User: The target is a HesB family protein from Coxiellaceae.

Target sequence: MTQAETIIEFTKAAYTHIQSLIKKRTEHSFFRLSIKKTGCSGYMYQPEIVENPKENDVLMKTAIGLSVAIDPKCLHMIKGTVVDYVKKDLGQYQLHFNNPNAIGACGCGESFHLKEE

Starting nanobody, numbered sequentially along the chain: QVQLVESGGALVQPGGSLRLSCAASGFISNAKYKRWYRQAPGKEREWVAGMISEYDSKSYEDSVKGRFTISRDDARNTVYLQMNSLKPEDTAVYYCNVGFSRSYWGQGTQVTVSS

In silico complex, binder last:
């Protein structure tokens, strides 16, 4: 039996939160992840709930059953990321991206820098 | 506080296999993630493989996919890295990394692949 391989992974807390958002929209929606370059030195995660993935998105289904679409442009940058749902300093909860390939993370977990080749 | 000790590093010929172990002094079943990294001489440490404790979901850096397998034994508080079809470019010190609210690192085990 082939071992299951995933591009990104989710804690139970993140899965529960994301599924609650999906159920409020269209139950067959996807969690979509892409990145946006911020100036010259960094990137920002762009999580969203979408009804239809983009044409070239990489599709995966997590072991717990979440449907995920990943922008192929960011695939190698985010591989191995663990998505969590954590309480922040002001008491609010938000998604946190723990990326093993990131050199520096902002305190919010929404942006990162990559190590140069 | 959790202490991690890697073992199993050795000198092997290209095409060979090794199994690395990472023994923990505490329960790793509650960890958010378990990972292996490696650092070759003169290079920065790089991620190799990872898994989530709650289910058998695993991910790998592209150059090791299909050759390396991460696994765990919660009863023994141990994380493993099975390395097959080893290449000279796999030569590095391999580090275990286990994440809770904070992350913990071992001191590393040397793997050398040379003819």
């Amino acid at each position: 039996m082939t071992q299951a391989e995933t591009i990104i992974e989710f804690t139970k807390a993140a899965y529960t939160h994301i599924q609650s958002l999906i159920k409020k929209r269209t139950e067959h929606s996807f969690f979509r992840l892409s990145i946006k370059k911020t100036g010259c030195s960094g990137y920002m995660y762009q999580p969203e709930i979408v009804e239809n993935p983009k044409e070239n998105d990489v599709l995966m289904k997590t072991a717990i059953g979440l449907s995920v679409a990943i922008d192929p442009k960011c695939l190698h940058m985010i591989k191995g990321t663990v998505v969590d749902y954590v309480k922040k300093d002001l008491g609010q909860y938000q998604l946190h991206f723990n990326n093993p390939n990131a050199i520096g993370a902002c305190g919010c977990g929404e942006s990162f820098h990559l190590k140069e080749e | 506080q959790v202490q991690l000790v890697e073992s199993g590093g050795a000198l092997v010929q290209p095409g060979g296999s090794l199994r690395l172990s990472c023994a923990a002094s505490g329960f790793i079943s509650n960890a958010k993630y378990k990972r292996w990294y490696r650092q070759a001489p003169g290079k920065e440490r790089e991620w190799v493989a990872g898994m989530i404790s709650e289910y058998d979901s695993k991910s790998y850096e592209d150059s090791v996919k299909g050759r390396f397998t991460i696994s765990r034994d919660d009863a023994r508080n141990t994380v493993y890295l099975q390395m097959n079809s080893l290449k000279p470019e796999d030569t590095a010190v391999y580090y275990c990394n286990v994440g809770f609210s904070r992350s913990y690192w071992g001191q590393g085990t040397q793997v050398t692949v040379s003819s």

Reply: Structures and outcomes here are computed rather than measured, with each effect reflecting how a model rates the predicted interface.

User: The first trial changes the binder's CDR2, with G to K at position 50 and S to N at position 57. G50 grazes the target's E9, and S57 its T6 and E9. What happens?

Reply: This is expected to hurt badly, and no reliable bound arrangement emerges. A long lysine may not fit where glycine sat, though N57 could also contribute.

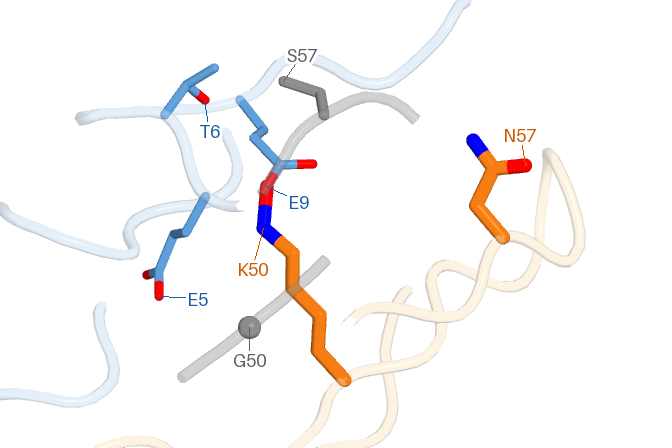
G to K at 50 and S to N at 57 near target E5, T6 and E9, with old side chains gray, new ones orange and target residues blue. In every panel, a dashed line is a polar contact in that particular model; the text follows the consensus of the predictions, so the two can differ.

User: What about G to Y at position 50, beside target E9, with D to A at position 56, which has no consistent target contact?

Reply: The pair is expected to hurt greatly, leaving the binder's placement uncertain. Both large replacements for G50 fare poorly, which suggests limited room, but neither comes alone.

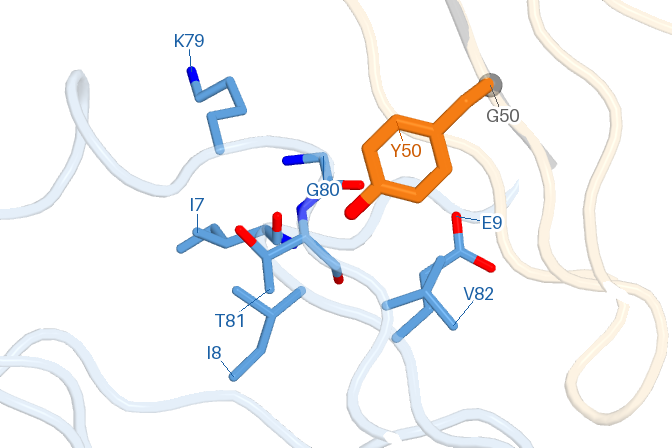
G to Y at 50, overlaid on the earlier pose, near target E9, G80 and V82.

User: Next come Y to P at position 33 in CDR1 and E to D at position 54 in CDR2. Y33 rests against target V82 and N98, and E54 against target K12.

Reply: They are expected to hurt severely, with no dependable complex predicted. Proline removes the aromatic ring and constrains the backbone, a plausible cause, although the shorter acid may matter too.

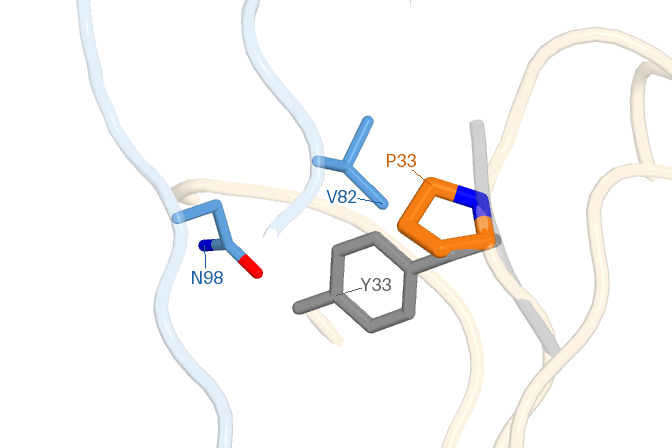
Y to P at 33, with target V82 and N98.

User: And S to T at position 59 with G to Y at position 99? S59 in CDR2 hydrogen-bonds to target E9, while G99 in CDR3 has no regular contact.

Reply: These are expected to help, and both enter the baseline. T59 keeps the bond, adds a backbone hydrogen bond to E9, and sits against target T6 and E9. Its extra methyl may improve the fit. Y99 finds no steady partner, but its contribution cannot be separated out.

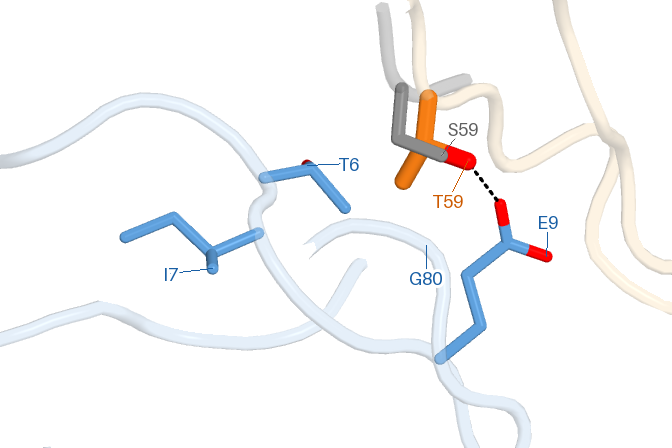
S to T at 59, with target T6, I7, E9 and G80.

User: How does K to R at position 58 fare? This CDR2 lysine only brushes target T6 and E9.

Reply: It is expected to make little difference, so the baseline stands. R58 is just as peripheral and keeps the charge, which probably explains the tie. Elsewhere, binder S57 gains a hydrogen bond to E9, and binder D62 is no longer near the like-charged target E5.

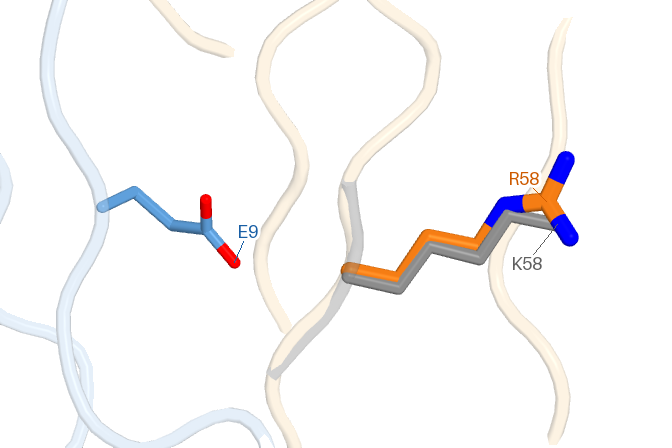
K to R at 58, with target E9.

User: What about R to H at position 35 in CDR1? R35 hydrogen-bonds to the backbone of target G80 and N98, also bonds to the N98 side chain, and leans on P100.

Reply: This mutation alone is expected to hurt heavily, and the binder has no convincing placement. Histidine is shorter and mostly neutral, so it probably cannot bridge those groups as arginine's guanidinium does.

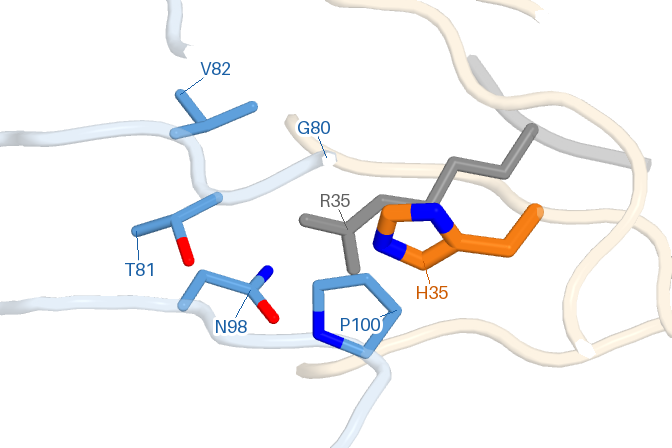
R to H at 35, with target G80, N98 and P100.

User: Now Y to T at position 55. In the baseline, this CDR2 tyrosine bonds to the backbone of target K12 and lies against K12 and I64.

Reply: The effect is expected to be neutral, and Y55 stays. T55 only skims target F10 and K12, but binder I52 now meets F10, and binder S57 contacts and hydrogen-bonds to E9. Those gains may offset the lost ring.

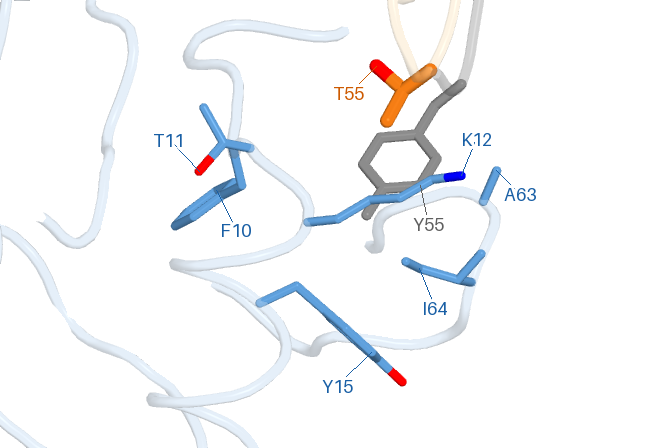
Y to T at 55, with target F10, K12 and I64.

User: Take R to I at position 35 with I to L at position 52. R35 bridges target G80 and N98. I52 in CDR2 touches target E9 and V82, and its backbone bonds to E9.

Reply: Together they are expected to hurt a great deal, with no trustworthy pose. An isoleucine side chain cannot form arginine's hydrogen bonds, which could suffice as an explanation, so this says little about L52.

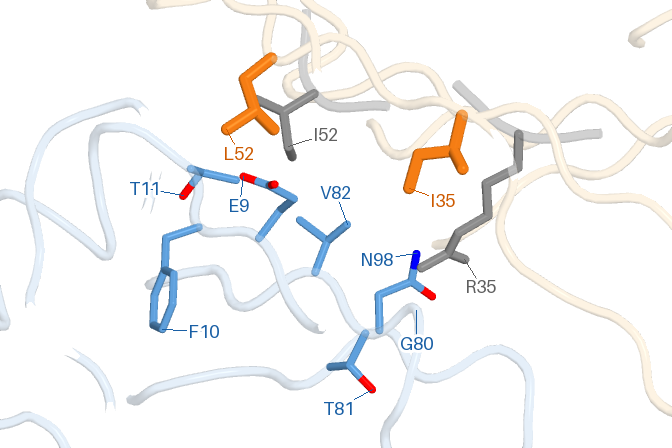
R to I at 35 and I to L at 52, with target E9, G80, V82 and N98.

User: What of M to K at position 51 and I to K at position 52? M51 has marginal contact with target E9, and I52 lies against E9 and V82.

Reply: Expect these to hurt sharply, as the model cannot settle on a complex. Although E9 is acidic, a charge beside nonpolar V82 may be costly, and K51 could disturb the binder's own packing.

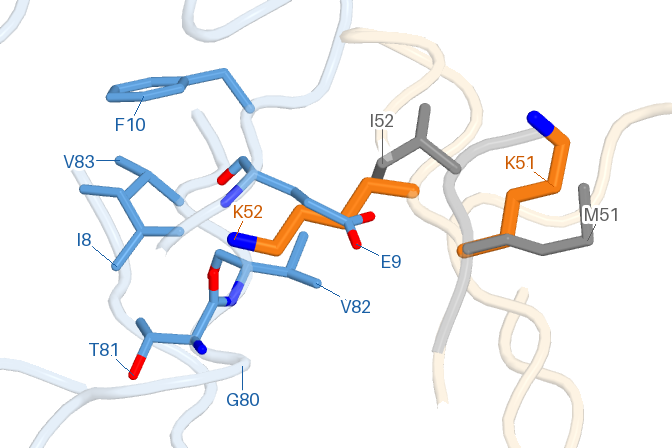
M to K at 51 and I to K at 52, overlaid on the earlier pose, near target E9, F10 and V82.

User: And I to V at position 52 alone, at that same E9 and V82 site?

Reply: That is expected to help, and V52 joins the baseline. It keeps the backbone bond and the packing. Binder S57 gains a hydrogen bond to E9, while binder Y55 loses its bond to the target K12 backbone. A smaller branched side chain may seat the loop better, though the contacts do not clearly explain the gain.

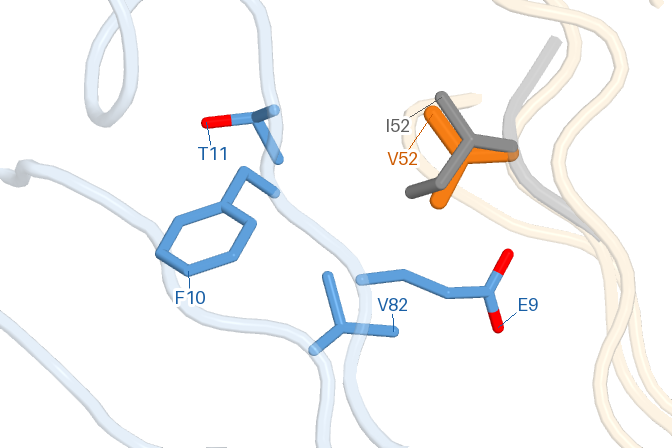
I to V at 52, with target E9, F10 and V82.

User: Next are Y to F at position 33 and S to G at position 57. Y33 covers target V82 and N98 and now hydrogen-bonds to N98. S57 touches and bonds to target E9.

Reply: The combination is expected to help, so both carry forward. F33 keeps the ring contacts without the hydrogen bond, G57 only grazes target E9 and A63, and binder T59 loses its side-chain bond and packing with E9. These lost contacts do not explain an improvement. Perhaps phenylalanine suits V82, or glycine relaxes the loop.

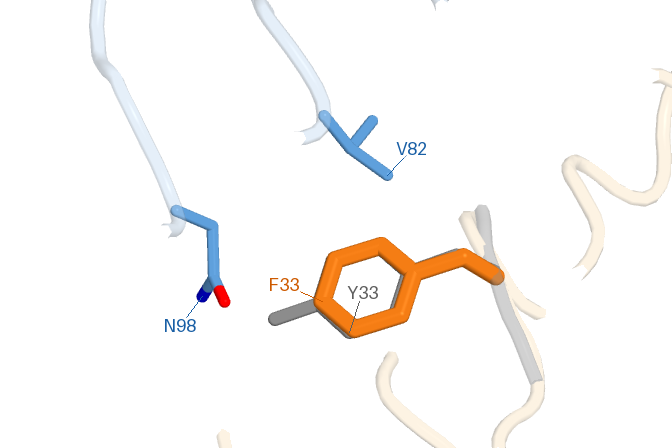
Y to F at 33, with target V82 and N98.

User: What about F to L at position 33, over target V82 and N98, with G to I at position 57, lightly touching target E9 and A63?

Reply: They are expected to hurt considerably. L33 keeps the same partners and I57 presses against E9 and A63, while binder T59 loses target G80. Bulk at 57 may shift the loop, and leucine may cover its patch less well.

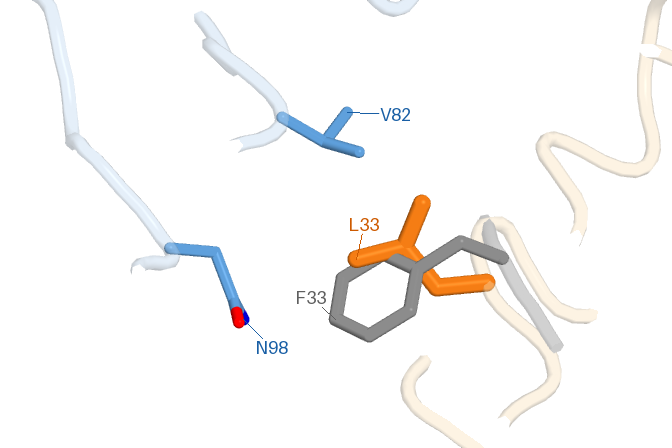
F to L at 33, with target V82 and N98.

User: Suppose F to L at position 33 comes with E to D at position 54 instead. F33 meets target V82 and N98, while E54 lies along target K12 and bonds to its backbone.

Reply: This is expected to hurt, though less than the previous pair. Both new residues retain their contacts, so the cause is unclear. The shared L33 hints that a flat ring fits better, and the milder loss suggests I57 carries its own cost.

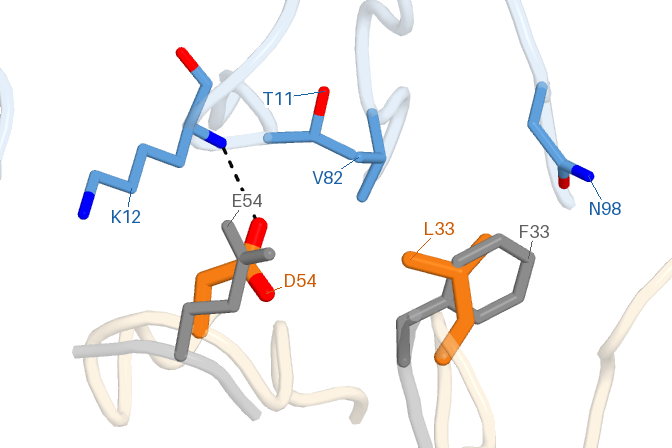
F to L at 33 and E to D at 54, with target K12, V82 and N98.

User: How about R to L at position 35 and Y to D at position 55? R35 bonds to target G80 and N98. Y55 now bonds to target E9 and the F10 backbone, and contacts F10, A63 and I64.

Reply: These are expected to hurt substantially, with no credible docking. Leucine cannot replace arginine's bonds, and D55 may bring a negative charge near E9. Since threonine is tolerated at 55 in an earlier baseline, losing R35 is the likelier cause.

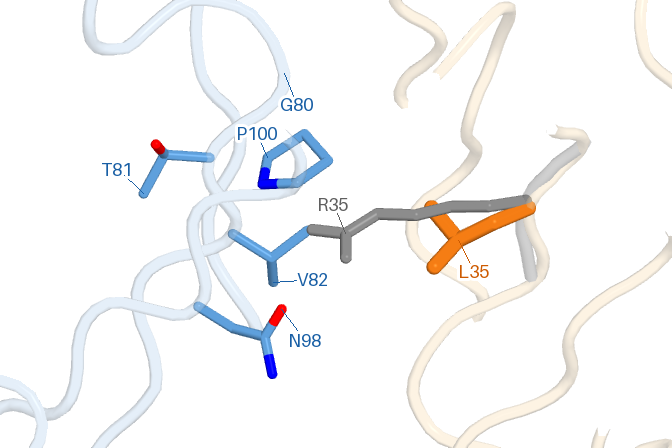
R to L at 35, overlaid on the earlier pose, near target G80, N98 and P100.

User: Then F to N at position 33 with T to V at position 59? F33 contacts target V82 and N98, and T59 nestles against target T6, I8 and G80.

Reply: The mutations are expected to hurt markedly, and the binding geometry becomes uncertain. Valine keeps threonine's shape but lacks its hydroxyl, while asparagine offers V82 little nonpolar surface. Either could be responsible.

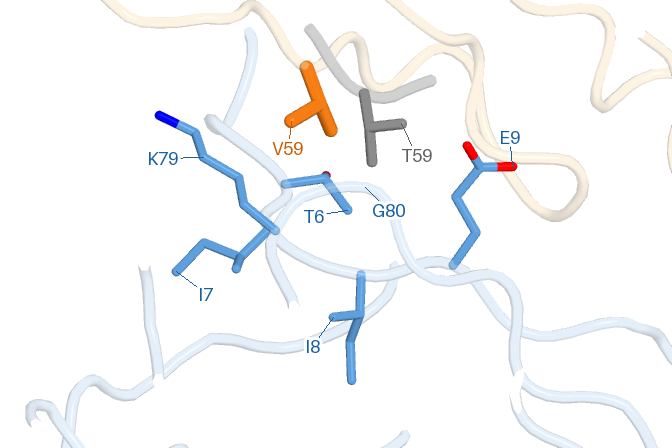
T to V at 59, with target T6, I8 and G80.

User: What happens with F to K at position 33 and R to S at position 35, which between them contact target G80, V82, N98 and P100?

Reply: This is expected to hurt badly. S35 has no lasting contact, while K33 touches V82 and bonds to N98 and the G80 backbone. Binder E61 gains a salt bridge to target K79 and binder Y99 reaches N98, but binder T59 loses G80. Lysine seems to take over part of arginine's role without making up for both original side chains.

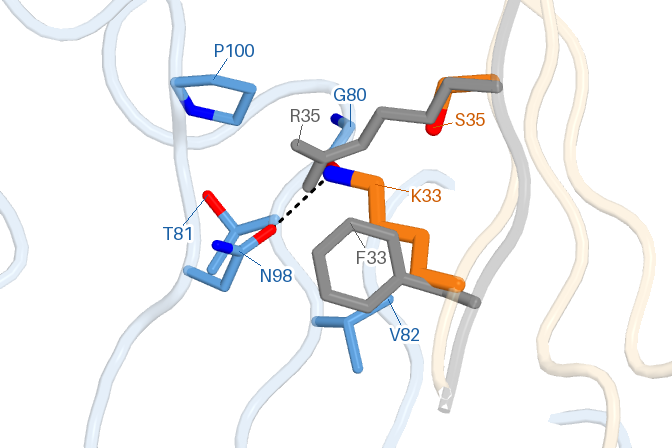
F to K at 33 and R to S at 35, with target G80, V82, N98 and P100.

User: And G to N at position 57 with K to S at position 58? G57 skims target E9 and A63, and K58 target T6 and E9.

Reply: The pair is expected to hurt. N57 gains a hydrogen bond to T6 and S58 stays peripheral, so the contacts offer no explanation. The loop may prefer glycine's flexibility, or the acidic E9 nearby may favor a positive charge at 58.

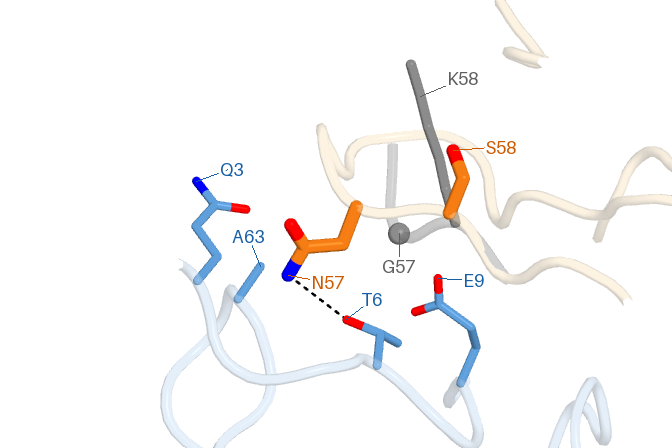
G to N at 57 and K to S at 58, with the old binder overlaid on the new pose, near target T6, E9 and A63.

User: What about K to A at position 32? This CDR1 lysine lies against target D84 and forms a salt bridge with it.

Reply: On its own, it is expected to hurt greatly, leaving no reliable pose. Alanine has neither the reach nor the charge to pair with D84, which suggests that this salt bridge is an anchor.

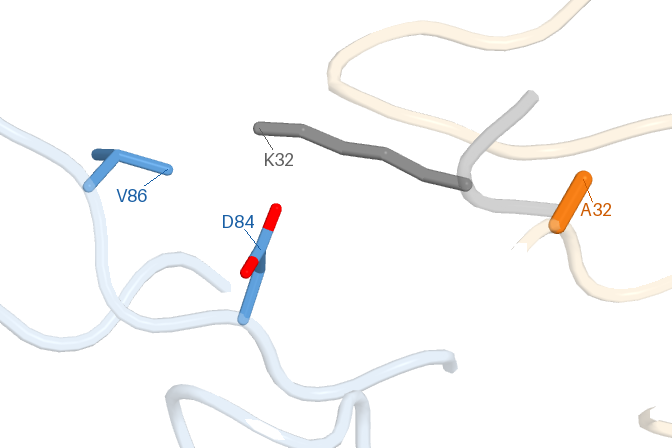
K to A at 32, with target D84 and V86.

User: Which design is best overall, and what does this target want?

Reply: The best carries F33, V52, G57, T59 and Y99. It is predicted to be far better than the start, with a confidently modelled interface.

Final sequence: QVQLVESGGALVQPGGSLRLSCAASGFISNAKFKRWYRQAPGKEREWVAGMVSEYDGKTYEDSVKGRFTISRDDARNTVYLQMNSLKPEDTAVYYCNVYFSRSYWGQGTQVTVSS

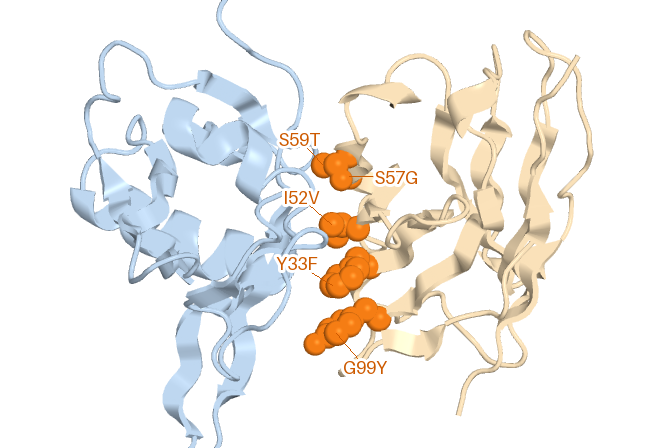
The final complex, with the target pale blue, the binder pale orange and side chains that differ from the start as orange spheres.

The predictions favor two positive anchors in the binder's CDR1: K32 paired with target D84, and R35 bonding to target G80 and N98. Replacing either alone is very costly. Between them, an aromatic ring at 33 appears to suit target V82 and N98.

In CDR2, they favor compact residues along the target segment around E9: valine at 52 and, on evidence from paired mutations, glycine at 50 and 57 and threonine at 59. Binder E54 stays against target K12, while 55 tolerates threonine and 58 arginine.

The framework also contributes in the model, though no trial tests it. Binder Y37 and W47 meet target P100, and binder E44 and D62 form salt bridges with target K115 and K79.

The predictions argue against losing either anchor or the ring at 33, and, less certainly, against bulk at 50 or 57 and charge at 51 and 52. They also show that a design can gain hydrogen bonds and still fare worse.